The target is bacterial threonine synthase, the enzyme that completes threonine biosynthesis. The site considered here is a largely nonpolar patch where a helix, the loop that follows it and several neighbouring strands meet, with lysines and other polar residues along its edge.

Target sequence: MWRGLIETYRDRLPVTDSTPVVTLHEGNTPLLPAPVLSRRLGCDVHLKIEGANPTGSFKDRGMTMAVSKAVEAGNKAIICASTGNTSASAAAYAARAGITCAVLVPQGKIALGKLAQALVHGATLLQVNGNFDDCLSLASKLSQDFPVALVNSVNPDRLHGQKTAAFEIVEALGTAPTSTACRSATRATSPRTGWATRRTPTPGTPRSGRGCTASRRPVPPRS

The starting design is a helical minibinder of 64 residues: MSEEELIAEIAYEIIFRAYTGTSPEEDGVLSEEAKEEFKEIIRNSSKEERQEKIEKFAKKYGKK

Structure prediction before any mutation:
Amino acid sequence: MWRGLIETYRDRLPVTDSTPVVTLHEGNTPLLPAPVLSRRLGCDVHLKIEGANPTGSFKDRGMTMAVSKAVEAGNKAIICASTGNTSASAAAYAARAGITCAVLVPQGKIALGKLAQALVHGATLLQVNGNFDDCLSLASKLSQDFPVALVNSVNPDRLHGQKTAAFEIVEALGTAPTSTACRSATRATSPRTGWATRRTPTPGTPRSGRGCTASRRPVPPRS
Amino acid sequence: MSEEELIAEIAYEIIFRAYTGTSPEEDGVLSEEAKEEFKEIIRNSSKEERQEKIEKFAKKYGKK
Repeated sequence: MWRGLIETYRDRLPVTDSTPVVTLHEGNTPLLPAPVLSRRLGCDVHLKIEGANPTGSFKDRGMTMAVSKAVEAGNKAIICASTGNTSASAAAYAARAGITCAVLVPQGKIALGKLAQALVHGATLLQVNGNFDDCLSLASKLSQDFPVALVNSVNPDRLHGQKTAAFEIVEALGTAPTSTACRSATRATSPRTGWATRRTPTPGTPRSGRGCTASRRPVPPRS
Repeated sequence: MSEEELIAEIAYEIIFRAYTGTSPEEDGVLSEEAKEEFKEIIRNSSKEERQEKIEKFAKKYGKK
């Protein structure tokens, strides 16, 4: 039975026996041959279907690590400045861990549908009078001064979880097909992720000025 | 509102609830006096001292 990335790859992840494992059984996503693309590109192309993760994206690989390490470090909450897959994944993993997830977004600039999954998982939505750079700057300052873990793309624990997609590809193909051919195969593309273009998520937005005001959103339905 | 005050407001909303275990079914909303005490901790404490003071604050106002 698949038990998620941390239980599967403990020996290759920066965890200990005492690390609380926060998982939604993420990973073990399909690896499918892509014969049309292989013929077009002249190499052996496979697609890693990261849309099969629990919250629907590659972000779950990073979030299991980031939230598990945040809990291990004694953080009481996680925080992110995001309206997309990062906030959806963060909210789900925080809910699984029983900790607060705060999502900072610019006031008046965000379609509520983009936040639906995060809100269903009970995220605390904080609207900031500013832009996304202001949200990220504020989230970063909160994580530096308080027991709150920033889980945007710069979080190094996310990188450790993201590497597990490569572990799965190598295992599915056996030993690397060849050192050179393996690199070609591991450039597999999925229409639903950015993995194939970089094998990592896009970095977070740049920082900008301040002038932020936050407002409270309804309490998540936990009880 | 200054950035420091905004940070204190957000930290209060996120961190105090996490420390106290307050739920929607319980009276966990603090008075304005308690919020000002939290802001004072932010203003008057080093980063290292702040964690201990926040924990003492949470015990004072959040224990059932």

All structures and outcomes described here are computed, so each verdict reflects a prediction about the interface and not a measured affinity.

In the starting model, binder helix 1 supplies most of the contact. Its Glu3 forms a salt bridge with target Lys141, while its Leu6, Ile10 and Ile14 lie along target Leu138, Leu142, Leu126 and Ala102. Binder Ile7, Ala11, Ile15, Ile42 and Arg50 gather around target Phe146, and binder Ala18 and Tyr19 reach target Lys76. Each trial makes substitutions in the current lead, the best binder so far, which is initially the starting design.

Trial 1 combines I7L and K47E, and the modelled interface deteriorates. In the current lead, Ile7 rests against target Lys141 and Phe146, and binder Lys47, in helix 3, hydrogen bonds to the backbone of target Gln144. The variant cannot be placed reliably. Glutamate cannot donate a hydrogen bond as lysine does, and leucine branches differently from isoleucine, so either change could be responsible.

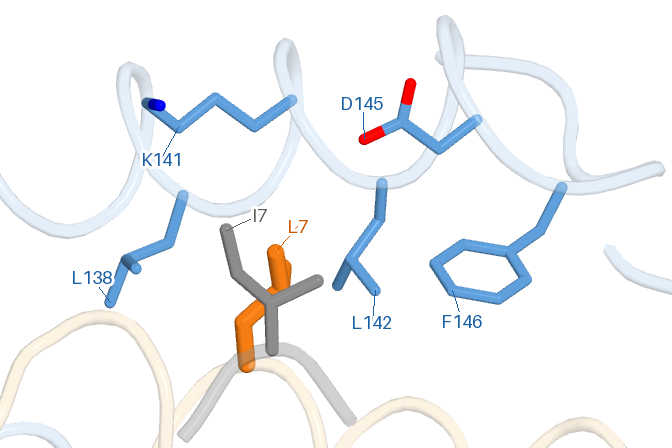
I7L beside target Lys141, Leu142 and Phe146, with the old side chain in gray, the new one in orange and target residues in blue. These views use one predicted model apiece and draw its polar contacts as dashes; the text counts only contacts that most of the models share.

Trial 2 introduces I7W, I15T and A18D, with a negative predicted effect. All three lie in helix 1, where both isoleucines touch target Phe146 and the alanine touches target Lys76. No dependable binding mode emerges. A bulky indole and a small polar threonine may together spoil the fit around the target's ring, although their effects cannot be separated from that of the aspartate.

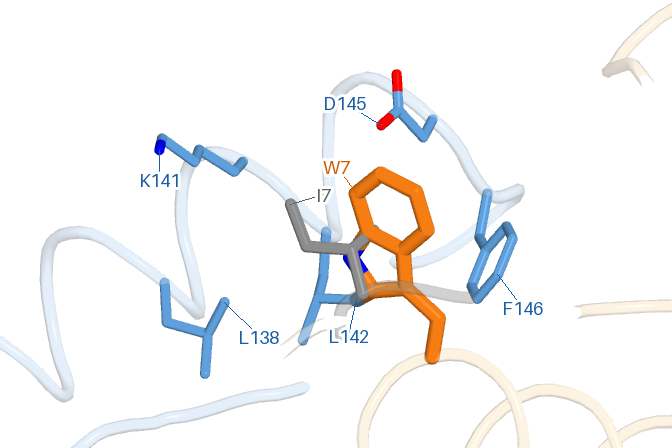
I7W with target Leu138, Lys141, Leu142 and Phe146.

In trial 3, the pair I15K and R50G is expected to hurt. Binder Ile15 originally covers target Phe146 and Pro147, and binder Arg50 meets the same phenylalanine from helix 3. The variant's position on the target is uncertain. Plausibly, lysine brings charge to a nonpolar contact, while glycine removes a packing side chain and weakens its helix.

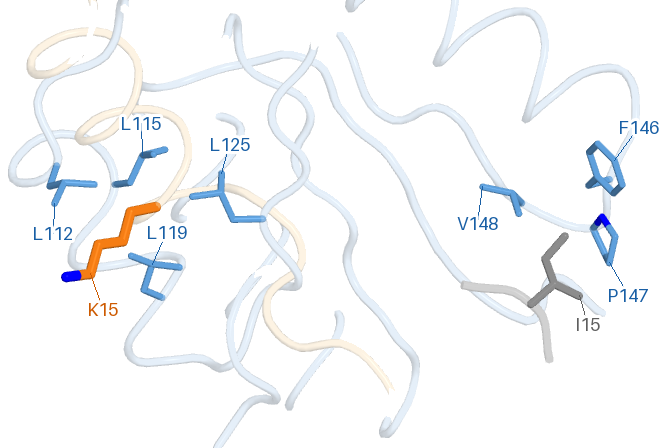
I15K, with the variant superimposed on the earlier design's pose, shown with target Leu115, Leu119, Phe146 and Pro147.

Trial 4 makes A18L, E25L and I54V, and the predicted effect is negative. Of the replaced binder residues, only Ala18 has a consistent partner, target Lys76; Glu25 in a loop and Ile54 in helix 3 have none. The model offers no trustworthy placement for the variant, and the contacts do not reveal the cause.

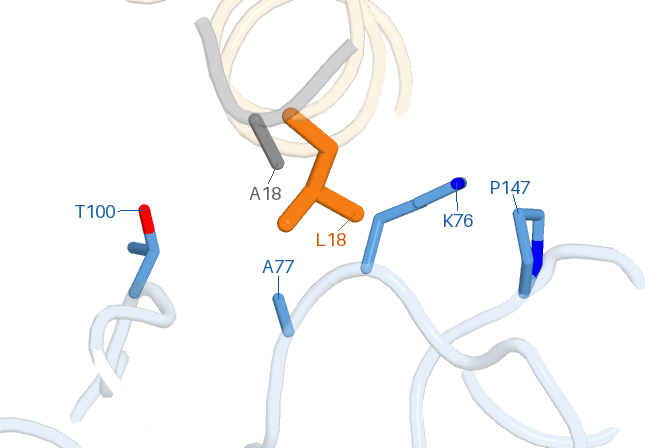
A18L, with the variant overlaid on the earlier design's pose, near target Lys76, Ala77 and Thr100.

Trial 5 tests Q51S alone and leaves the modelled interface essentially unchanged. Neither glutamine nor serine keeps a contact with the target from this helix 3 position, which fits a neutral exchange of polar side chains. The substitution is not retained.

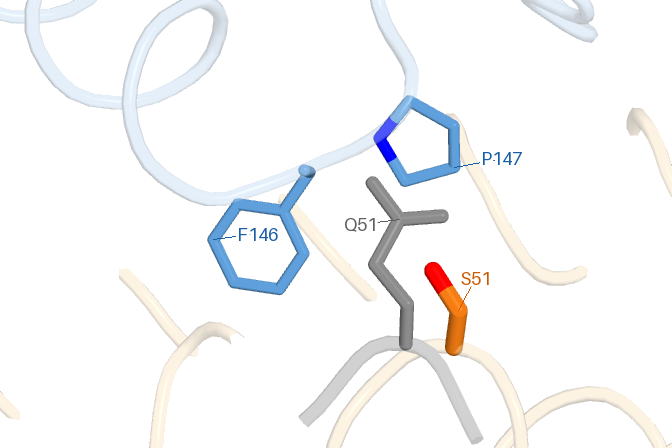
Q51S with target Phe146 and Pro147.

With A11L and E25Q in trial 6, the modelled interface deteriorates. Binder Ala11 sits against target Phe146, whereas binder Glu25 has no regular partner on the target. The variant finds no well-defined docking position. Leucine may reach too far for the space beside the ring, but the loop substitution cannot be excluded as a cause.

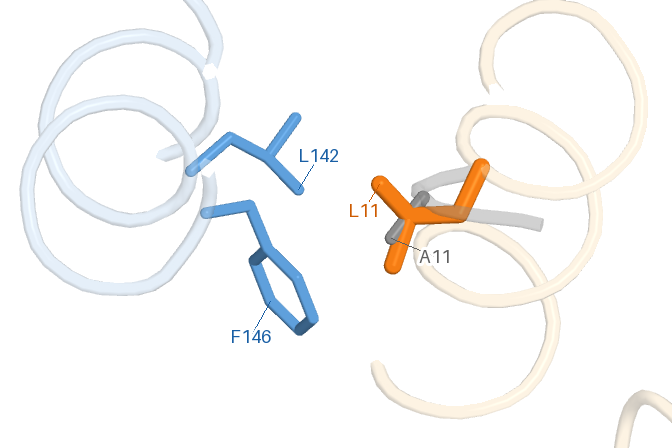
A11L beside target Leu142 and Phe146.

Trial 7 brings together E13Y, A18K and E25T, which are expected to hurt. Beforehand, binder Glu13 only grazes target Leu126, binder Ala18 meets target Lys76, and the loop glutamate makes no lasting contact. The new contacts cannot be assigned reliably. Repulsion between the introduced lysine and target Lys76 is one possible explanation.

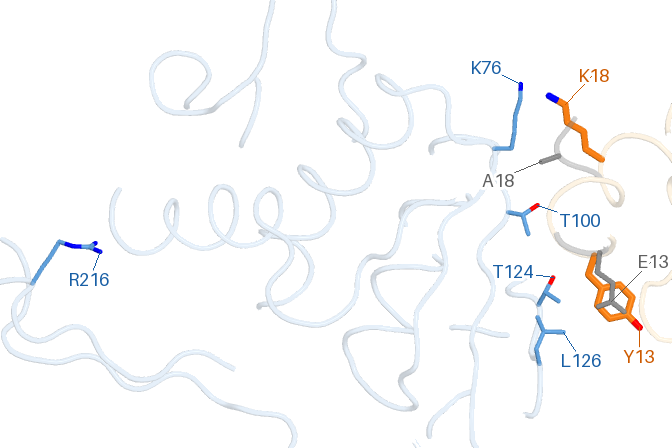
E13Y and A18K with target Lys76, Thr100, Thr124 and Leu126.

Trial 8 is the single substitution A18W, and its predicted effect is neutral. Tryptophan keeps the packing against target Lys76 and adds a hydrogen bond to that residue's backbone. The binder shifts, so that its Ile10 replaces its Ile14 against target Leu126 and its Tyr19 leaves target Lys76. Position 18 thus appears to tolerate bulk, with gains and losses perhaps cancelling. The starting design remains the current lead.

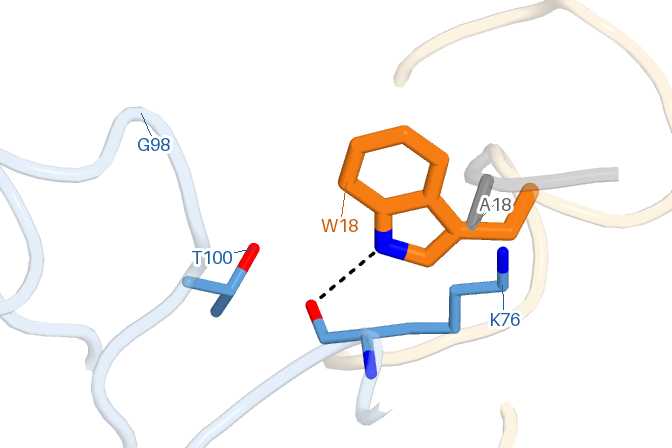
A18W, with the old binder superimposed on the new pose, near target Lys76, Gly98 and Thr100.

Trial 9 makes A11V, and the modelled interface improves greatly. Valine contacts target Phe146 as alanine did, and its two additional methyl groups probably fill the adjacent space more closely without the reach of leucine. Elsewhere, binder Ile10 gains target Leu126, binder Ile15 gains target Lys76, and the backbone of binder Ile14 hydrogen bonds to target Thr100. Binder Ile14 and Tyr19 release target Leu126 and Lys76, respectively. The benefit may therefore include a subtle resettling of helix 1. This variant becomes the current lead.

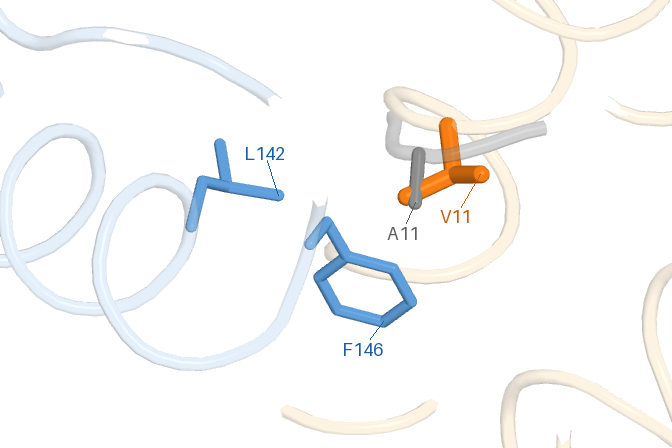
A11V beside target Leu142 and Phe146.

Trial 10 pairs I14V with I15L, and the predicted effect is positive. The smaller binder Val14 keeps target Ala102 but gives up target Thr100 and Val148, including the hydrogen bond. Binder Leu15 retains the isoleucine's partners, target Lys76, Phe146, Pro147 and Val148, and binder Glu13 now lies against target Leu126. A better match of shapes may outweigh the lost contacts, though this trial cannot apportion the gain. Both substitutions join Val11 in the current lead.

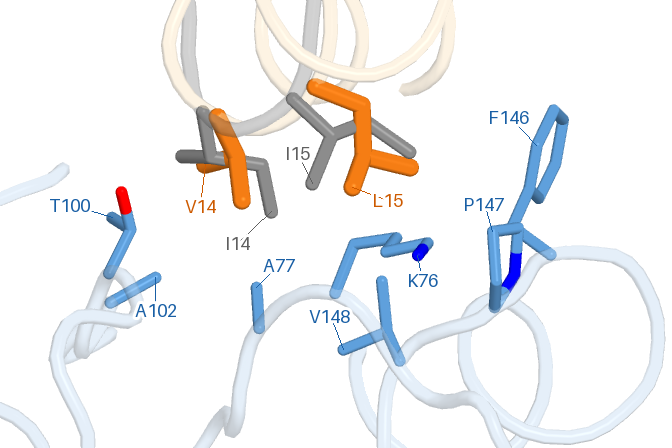
I15L and I14V with target Lys76, Ala102, Phe146, Pro147 and Val148.

In trial 11, R50H is expected to hurt. Binder Arg50 both leans on target Phe146 and hydrogen bonds to the backbone of target Asp145. Histidine preserves the ring contact but loses the bond, probably because it is too short. As the only substitution, it suggests that arginine's polar reach matters here, and Arg50 stays.

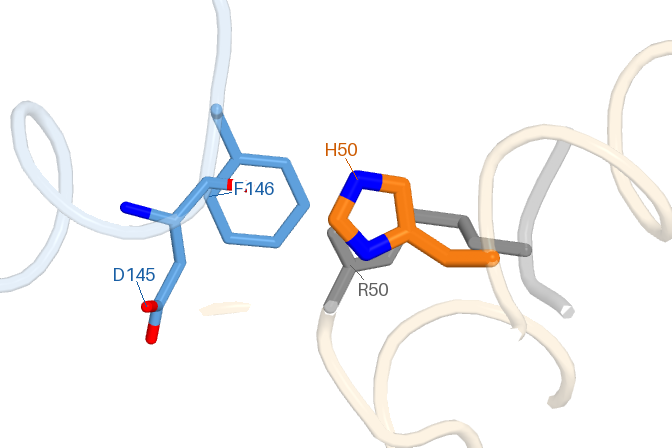
R50H with target Asp145 and Phe146.

Trial 12 applies L6M, I10P and V11L, and the modelled interface deteriorates sharply. Binder Met6 loses the leucine's contact with target Leu138. Where binder Ile10 spanned target Leu126, Leu138 and Leu142, proline only brushes the target stretch from Thr124 to Leu126. The binder moves, its Leu11 meets target Leu126 and Leu142 instead of Phe146, and its Ile7 leaves target Leu142 and Phe146. Proline lacks the amide hydrogen needed within a helix and is a likely contributor, although it is not tested alone.

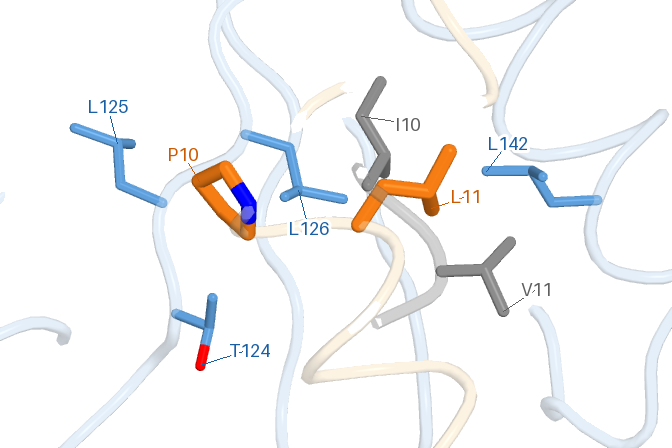
I10P and V11L, with the old binder overlaid on the new pose, near target Thr124, Leu125, Leu126 and Leu142.

For L6V and I42W in trial 13, the predicted effect is strongly negative. Binder Val6 keeps target Leu138 and adds target Leu104, while binder Trp42, in helix 2, keeps target Phe146 and adds target Pro147. The binder is displaced, however, and its Glu3, Ile10 and Glu13 lose their packing against target Lys141, Leu138 and Leu126, respectively. New backbone hydrogen bonds from binder Met1 to target Gln107, Gln127 and Asn129 apparently do not compensate. Added contacts can evidently accompany a poorer overall fit.

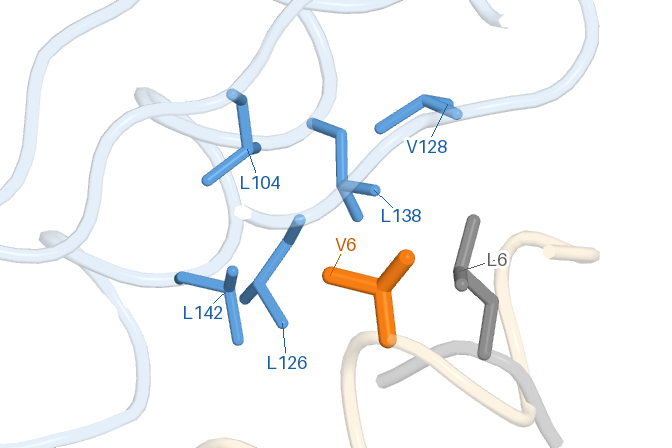
L6V with target Leu104, Leu126, Val128 and Leu138.

Trial 14 combines L15I and Y19L, which are expected to hurt considerably. In the current lead, Leu15 nestles among target Lys76, Phe146, Pro147 and Val148, and binder Tyr19 also covers that proline. The variant has no reliable placement. Both new residues are hydrophobic, so altered branching or loss of the aromatic ring may be what matters.

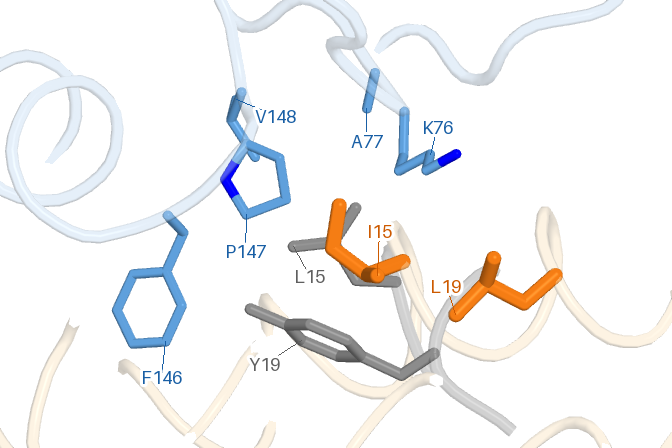
L15I and Y19L with target Lys76, Phe146, Pro147 and Val148.

Trial 15 introduces V14I, L15F and T20F, and the modelled interface deteriorates markedly. Binder position 14 still touches target Ala102, and position 20 has no persistent target contact before or after. Binder Phe15 holds target Lys76 and Pro147 but loses target Phe146 and Val148. Binder Ile7, Ala18 and Tyr19 also part from target Leu142, Lys76 and Pro147, respectively. One reading is that the new ring at position 15 fits poorly and disturbs packing along the helix.

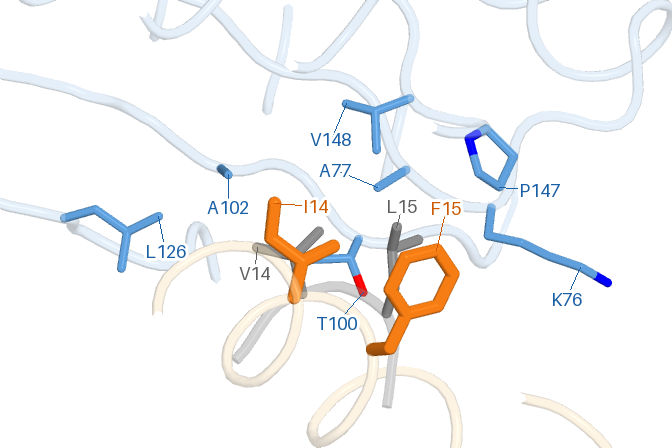
L15F and V14I with target Lys76, Ala102, Pro147 and Val148.

In trial 16, E3L, L15V and R50P have a strongly negative predicted effect. The substitutions remove the charge that pairs with target Lys141, shorten the side chain facing target Phe146, Pro147 and Val148, and eliminate the arginine that bonds to target Asp145. Proline may also distort binder helix 3. The resulting complex is too uncertain to distinguish among these causes.

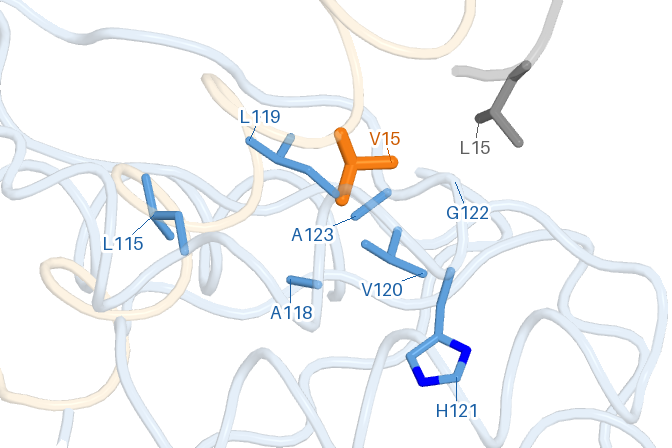
L15V, with the variant superimposed on the earlier design's pose, shown with target Leu115, Ala118, Leu119 and Val120.

Trial 17 makes I10L, V11A and I54F, and the modelled interface improves. Binder Leu10 retains target Leu126 and Leu138, and trades target Leu142 for the target strand residues Leu104 and Val128. The restored binder Ala11 still touches target Phe146. From helix 3, binder Phe54 reaches target Pro147, where isoleucine had no steady partner; aromatic rings often stack well against proline. Binder Arg17 gains a hydrogen bond to target Thr124, binder Ile7 exchanges target Phe146 for Lys141, and binder Tyr19 exchanges target Pro147 for Lys76, which binder Leu15 releases.

The variant becomes the current lead despite reversing A11V. Valine may be unnecessary in this arrangement, or its loss may be outweighed by the other substitutions.

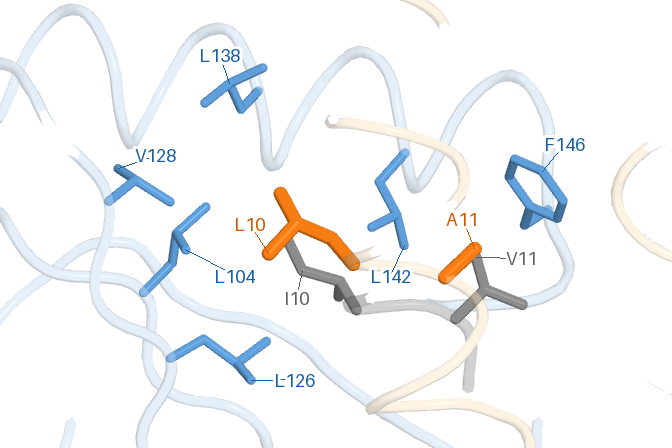
I10L and V11A with target Leu104, Leu126, Val128, Leu138 and Phe146.

Trial 18 tests L15I alone, and the predicted effect is negative. Binder Leu15 touches target Phe146, Pro147 and Val148, whereas isoleucine misses the proline. Because the two side chains are isomers, the difference probably lies in shape, with leucine branching farther from the backbone. Leu15 is retained.

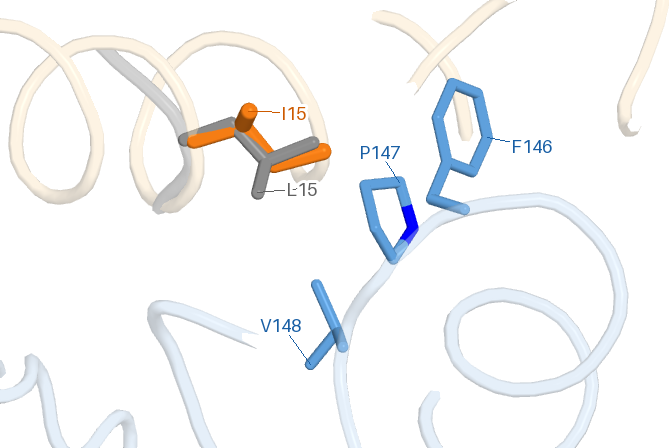
L15I with target Phe146, Pro147 and Val148.

The best design overall is the variant from trial 17: MSEEELIAELAYEVLFRAYTGTSPEEDGVLSEEAKEEFKEIIRNSSKEERQEKFEKFAKKYGKK

It differs from the starting design by I10L, I14V, I15L and I54F. Its modelled interface is greatly improved over the start and is predicted with confidence.

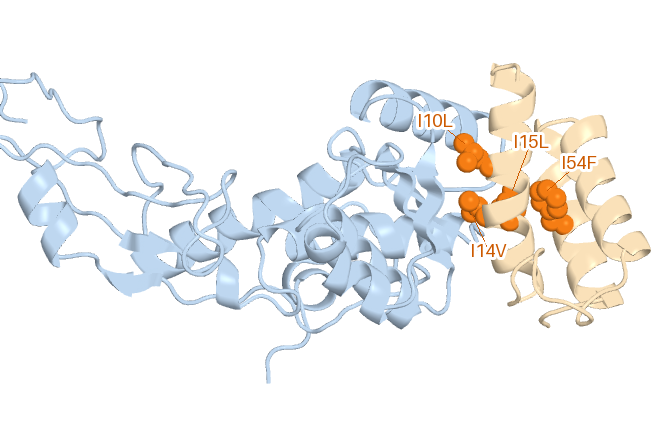
The whole final complex, with the target in pale blue, the binder in pale orange and side chains that differ from the start as orange spheres.

For this target, the predictions favor a binder helix with a closely fitted aliphatic face. Binder Leu6, Ile7 and Leu10 cover the patch formed by target Leu104, Leu126, Val128, Leu138 and Leu142, and binder Val14 meets target Ala102. At binder position 15, leucine is preferred to isoleucine against the target loop from Phe146 to Val148. Binder position 11 suits a compact residue beside target Phe146: valine is much better than alanine in the starting background, although the best design carries alanine. Binder Ile42 adds cover for that ring, and binder Phe54 for target Pro147. The evidence for binder Leu10, Val14 and Phe54 comes only from combined substitutions.

Around this core, the predictions favor long polar side chains. Binder Arg50, bonded to the backbone of target Asp145, has the most direct support. The best model also pairs binder Glu3 with target Lys141 and binder Arg17 with target Thr124. Binder Lys47 and Gln51 reach the backbones of target Gln144 and Gly74, although serine serves equally at position 51 in the starting design.

The features to avoid, inferred from variants with several substitutions, are proline or glycine in the binder's contacting helices, leucine at position 11, and polar, charged or aromatic residues at position 15. Charge at binder position 18 likewise appears only in poorer variants, and tryptophan there brings no predicted gain. Above all, the predictions favor preserving the seating of helix 1 over gaining contacts that displace it.